The target is the crAss001_48 related protein from Limosilactobacillus mucosae.

Target sequence: MENKELIKKLKKEQAKLDKKLLKLAIFLMDQEDSQTVSDLQLNLLNVQRDAMSAYSNVLEMRIDDLKGNSDAD

Starting binder: DSSFIKLVEALISFIEDGKADDEEAIYKLLKSIVSDEEFDGEDISDELRRALVRFALFVLNGEESKDEIKEALKELKIALKRIKRLSKEQ

Computed backbone of the complex, before any changes:
């Protein structure tokens, strides 16, 4: 029960994160074509994208671990 | 099929036709996908959204290996097939 509920919560969190992450990635590509934010903000937003990508990857790895190793009951 | 699903299918077809190195065309398709209101909606499956994000990040960041992109594309096709099957059952 807890693993299945935890998986559901992690998937929901990842879905919210992934929506923002893809939109940020596309926004940053638009900024390369026509920059509208400051150079500092652009740099920080690129770092933010990397941080969000790492978080999404960790959520995926946690979900996979819970699914693969906890179905043995 | 919805316009969102057709855009995702167009992306998949484009890559499978061997045009994965046309980055401008891929960017335009991705822009259309994230601009579609269904992308923000509750009807898109989390599985499909995640597969799209992983695929797009590999392509947009330029750190792709051919194996990673092929695996991400396979997951995207699986997620899309499930969505189309479920919508036919409605």
């Amino acid at each position: 029960m807890e693993n299945k509920e935890l998986i559901k919560k992690l998937k929901k969190e990842q879905a919210k994160l992934d929506k923002k992450l893809l939109k940020l990635a596309i926004f940053l590509m638009d900024q390369e074509d026509s920059q509208t934010v400051s150079d500092l903000q652009l740099n920080l937003l690129n770092v933010q994208r990397d941080a969000m990508s790492a978080y999404s990857n960790v959520l995926e790895m946690r979900i996979d671990d819970l699914k693969g190793n906890s179905d043995a009951d | 099929d919805s316009s969102f699903i057709k855009l995702v299918e167009a992306l998949i077809s484009f890559i499978e036709d061997g045009k994965a190195d046309d980055e401008e065309a891929i960017y335009k398709l991705l822009k259309s996908i994230v601009s579609d209101e269904e992308f923000d909606g509750e009807d898109i499956s989390d599985e499909l959204r995640r597969a799209l994000v992983r695929f797009a990040l590999f392509v947009l960041n330029g750190e792709e290996s051919k194996d990673e992109i092929k695996e991400a594309l396979k997951e995207l096709k699986i997620a899309l097939k499930r969505i189309k099957r479920l919508s036919k059952e409605q």

None of these binders was made or assayed, so every structure and binding effect below is a prediction.

## Mutant 1: R50L

R50, in the binder's third helix, packed on the target's Q14 and formed a salt bridge with its E60. Predicted affinity fell with R50L. The mutant could not be placed reliably on the target, perhaps because leucine has neither the charge nor the reach to pair with E60.

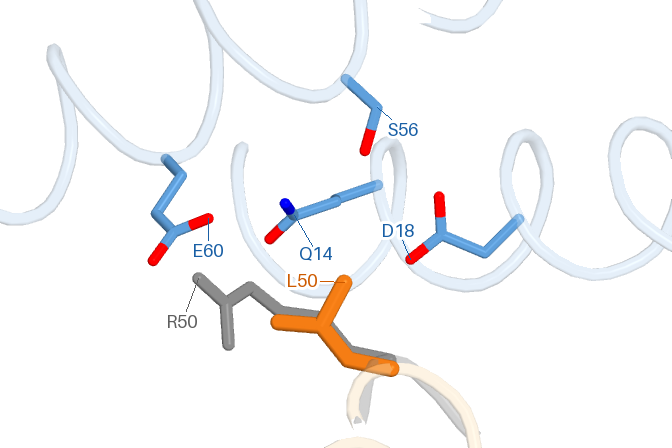
R50L near the target's Q14, D18, S56 and E60, with the old side chain gray, the new one orange and target residues blue. Throughout, dashed lines are the polar contacts of just the one model drawn; the text goes by what most predictions agree on, which may be fewer bonds.

## Mutant 2: D40F

The binder's loop residue D40 lay against the target's K19, hydrogen-bonded to it through the backbone, and paired with the target's K23. D40F was predicted to weaken binding. No dependable bound structure emerged, but an acid probably suits these lysines better than an uncharged ring does.

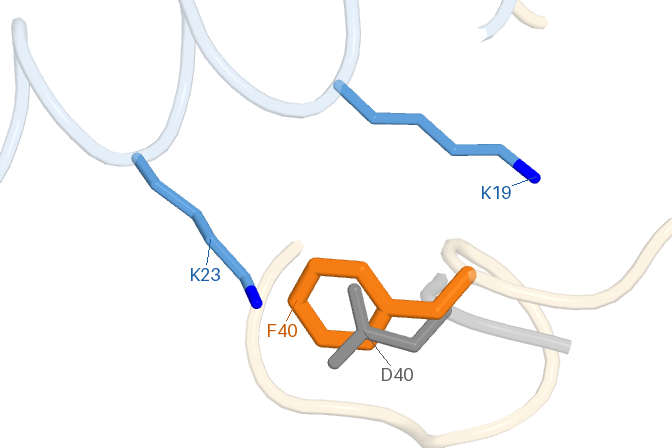
D40F beside the target's K19 and K23.

## Mutant 3: L60W

L60, in binder helix 3, only grazed the target's A25, I26 and M29. L60W came out behind in the prediction. Its binding geometry was uncertain; tryptophan may have needed more room than those light contacts suggested.

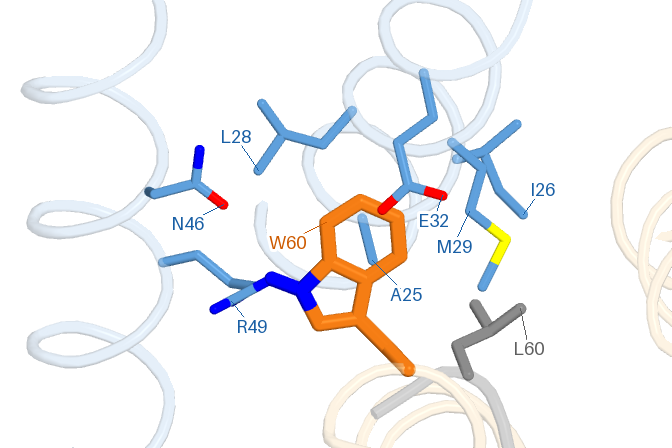
L60W among target residues including A25, I26, M29 and R49.

## Mutant 4: R49Y

The binder's R49, also in helix 3, rested against the target's K19, bringing positive charges together. With R49Y, predicted binding was weaker, and the complex was poorly defined. Removing the repulsion was apparently not enough, possibly because the large, polar-tipped ring fitted badly.

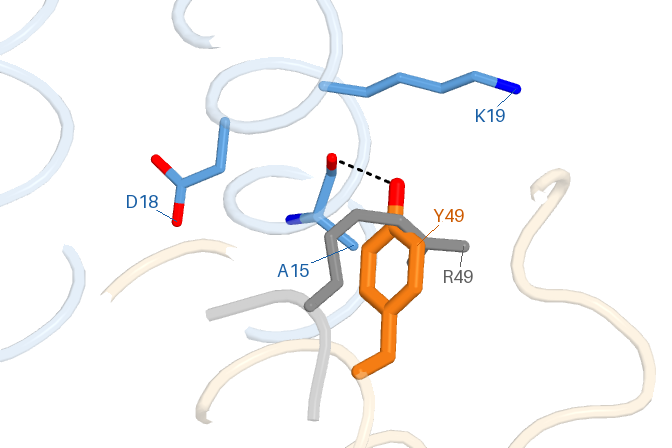
R49Y near the target's A15, D18 and K19.

## Mutant 5: R49I

R49I replaced the same arginine next to the target's K19. Predicted affinity rose, and this mutant became the working design. I49 packed on the target's A15 and K19, while the loop's backbone hydrogen bonding to K19 shifted from binder D40 to F39 and G41. Isoleucine likely relieved the repulsion while being compact enough, unlike tyrosine, to settle against alanine and the hydrocarbon stem of lysine.

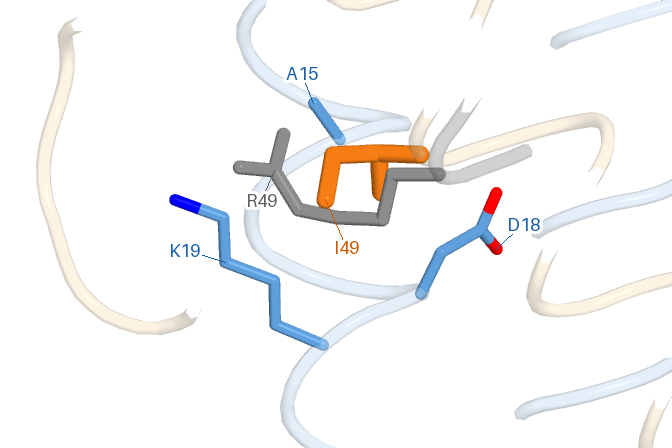
R49I with the target's A15, D18 and K19.

## Mutant 6: E24K

E24, in binder helix 2, had no lasting contact with the target. E24K was predicted to be neutral and was not kept. Lysine made no lasting contact either, which probably explains why reversing the charge mattered so little.

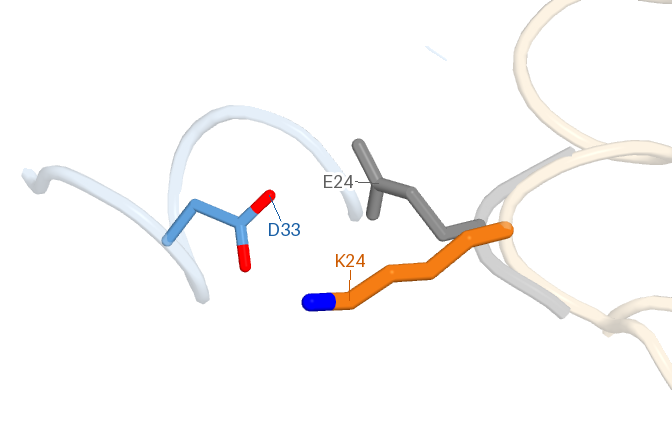
E24K and the target's D33.

## Mutant 7: V53M

In the working design, V53 of helix 3 packed on the target's D18 and L22. V53M was predicted to be deleterious. Methionine touched D18 and L21 but left L22. Binder A56 lost L22 too, I49 moved from the target's A15 to D18, and R54 lost a salt bridge to the target's E60. The longer side chain seems to have displaced its neighbours.

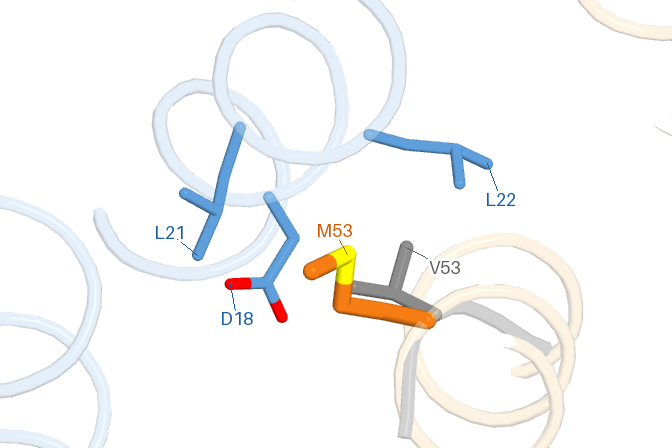
V53M facing the target's D18, L21 and L22.

## Mutant 8: F39V

The binder's loop residue F39 lay across the target's K19, L22 and K23, with a backbone hydrogen bond to K19. F39V lowered predicted affinity. Valine kept the hydrogen bond but none of the packing, and small gains elsewhere did not compensate. A broad ring is probably needed to cover the leucine and the lysine stems.

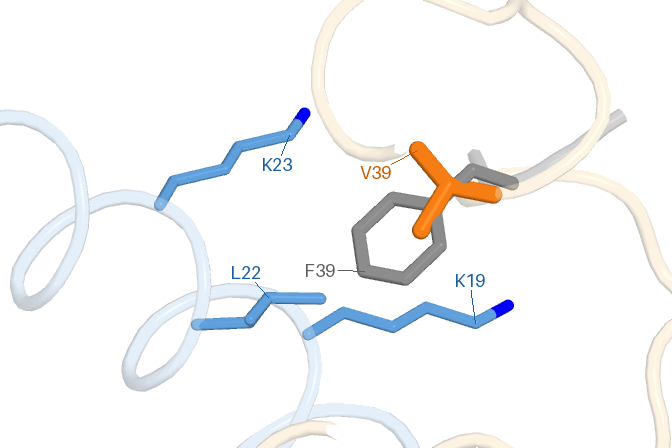
F39V over the target's K19, L22 and K23.

## Mutant 9: F39E

F39E changed the same phenylalanine, which spanned the target's K19, L22 and K23. Predicted binding was far weaker, and no trustworthy arrangement of the complex was found. Although lysines flank this spot, it appears to call for nonpolar surface, and a charge against L22 would be costly to bury.

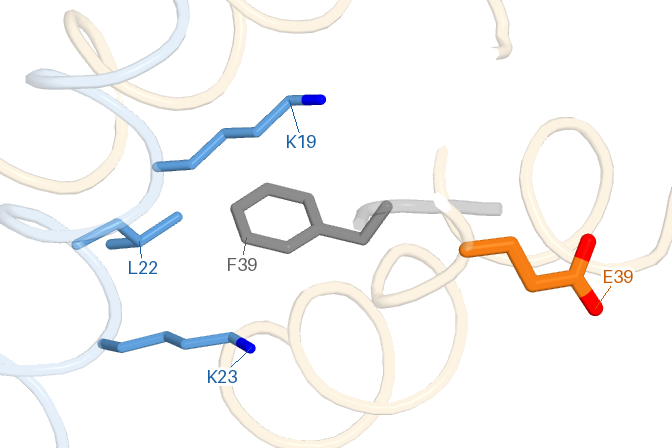
F39E, laid onto the earlier design's pose, with the target's K19, L22 and K23.

## Mutant 10: K31F

K31, in binder helix 2, packed on the target's I26 and made a salt bridge with its D30. The K31F mutant fell behind in the prediction. The ring only brushed I26, and binder I49 and A56 lost their contacts with the target's A15 and L22, though L52 picked up L22. The swap apparently gave up an ion pair without gaining useful packing.

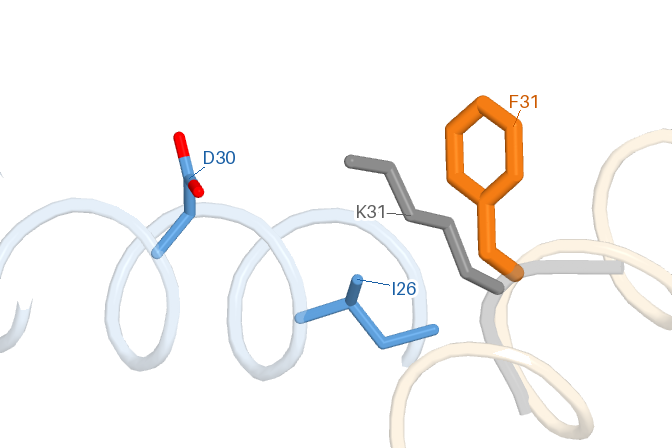
K31F near the target's I26 and D30.

## Mutant 11: L57V

L57, in binder helix 3, leaned on the target's L21. Predicted affinity dropped with L57V. Valine held no steady contact, even as binder D46 and L52 gained the target's K11 and L22, respectively. It was probably too short to reach across.

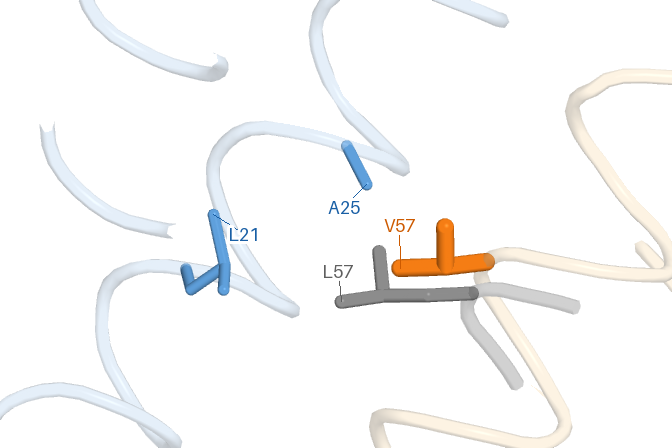
L57V opposite the target's L21 and A25.

## Mutant 12: A56Y

The small A56 of binder helix 3 sat against the target's L22. A56Y was predicted to weaken binding. Tyrosine touched more of the target, adding A25 and R49, but binder L57 lost the target's L21 and I49 slid from A15 to D18. The ring may have wedged the helices out of their preferred fit, so extra contacts at one position need not help.

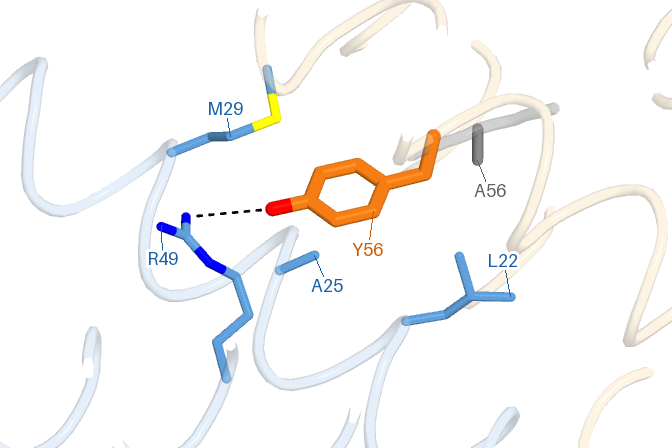
A56Y among the target's L22, A25, M29 and R49.

## Mutant 13: V53H

V53H returned to the binder valine that packed on the target's D18 and L22. The swap was predicted to be deleterious. Like methionine, histidine traded L22 for L21, and binder A56 and L57 lost the target's L22 and L21, respectively. Since a flexible chain and a polar ring behaved alike, size was the likely problem.

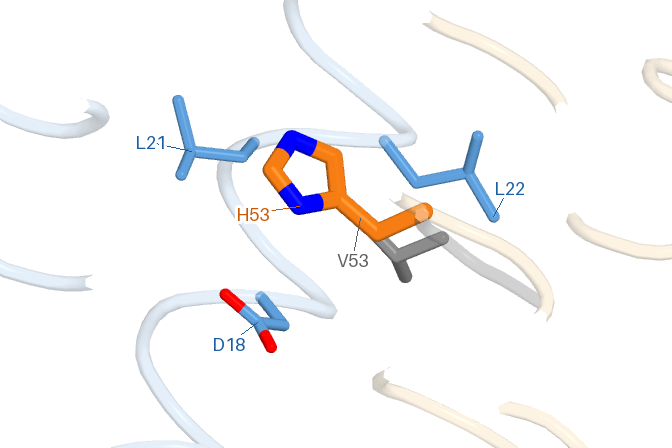
V53H facing the target's D18, L21 and L22.

## Mutant 14: R54E

R54, in binder helix 3, formed a salt bridge with the target's E60. R54E left predicted binding about the same and was not carried forward. Glutamate now sat near a like charge, so the contacts do not explain this tolerance. An exposed ion pair may contribute little in water.

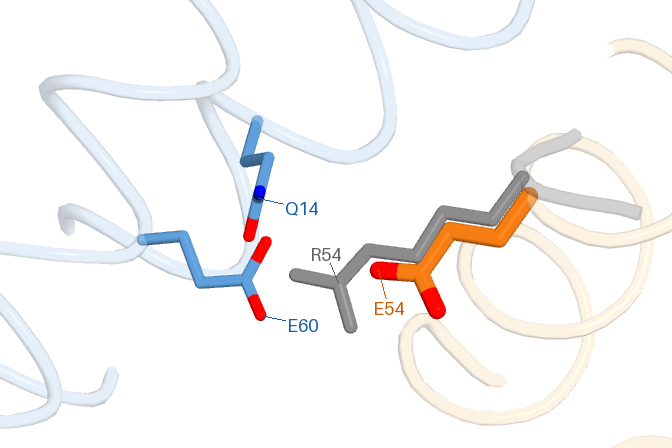
R54E near the target's Q14 and E60.

## Mutant 15: A72I

A72, in binder helix 4, made no persistent contact with the target. With A72I, predicted binding was far stronger, and the mutant became the working design. Isoleucine did not engage the target either. Elsewhere, binder L30 gained the target's M29 and I49 gained D18, while binder E23 approached the like-charged target E32. Binder K31 lost the target's I26 and D30, and D46 lost A15. These mixed shifts do not account for so large a gain; the larger side chain may have firmed up the binder's own fold.

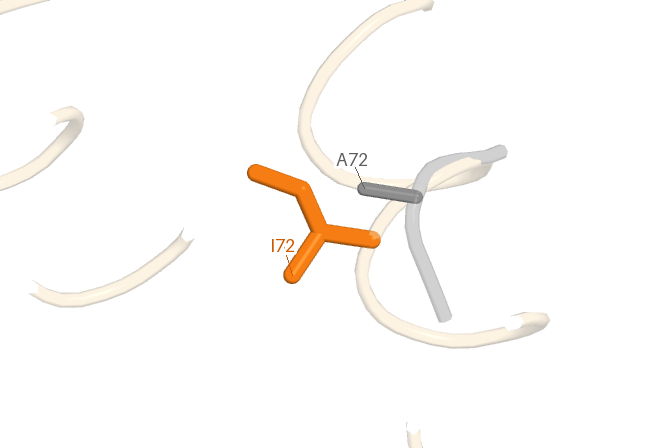
A72I, with no target residue close enough to be drawn.

## Mutant 16: L57N

In the new working design, binder L57 packed on the target's R49. L57N made no appreciable difference to predicted affinity and was not adopted. Asparagine hydrogen-bonded to the target's R49 and S53, and binder N61 also bonded to that arginine. These bonds plausibly offset the lost packing, whereas valine, tried in the earlier design, had offered no replacement.

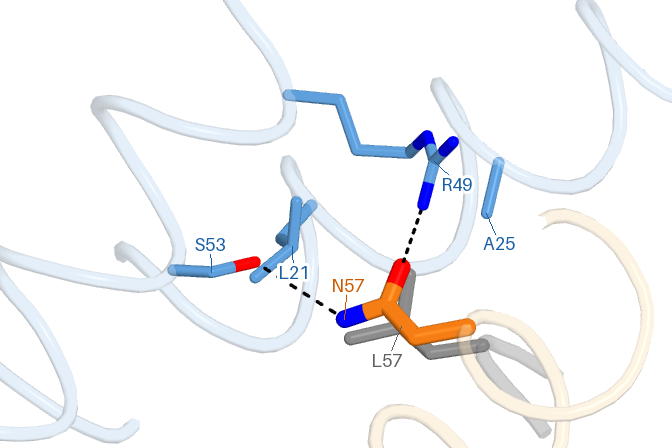
L57N with the target's L21, A25, R49 and S53.

## What the target wants

The best design carried R49I+A72I and came out far ahead of the start in the prediction, with a confidently modelled interface.

Final binder: DSSFIKLVEALISFIEDGKADDEEAIYKLLKSIVSDEEFDGEDISDELIRALVRFALFVLNGEESKDEIKEILKELKIALKRIKRLSKEQ

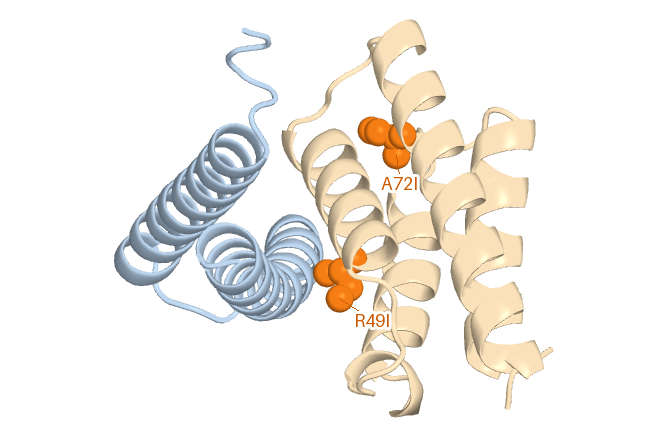
The final complex, with the target pale blue, the binder pale orange and the side chains that differ from the start as orange spheres.

The predictions favor nonpolar cover for the target's helical face from K19 to M29. Binder F39, V34, L52 and V53 surround the target's L22, while Y27 and L30 cover I26 and M29, and V59 and L60 add packing on M29. Position 39 favors a broad nonpolar ring, and position 49 a compact aliphatic side chain against the target's K19. Positions 53 and 56 do best small, and position 57 needs to reach the target, through either packing or hydrogen bonds.

At the edges, the predictions favor keeping binder D40 paired with the target's K23 and binder R50 with the target's E60, whereas charge at binder positions 24 and 54 matters little. Away from the interface, they strongly prefer isoleucine to alanine at 72. They argue against an acid or a short side chain at 39, arginine at 49, and bulky rings at binder positions 31, 40, 49, 53, 56 and 60.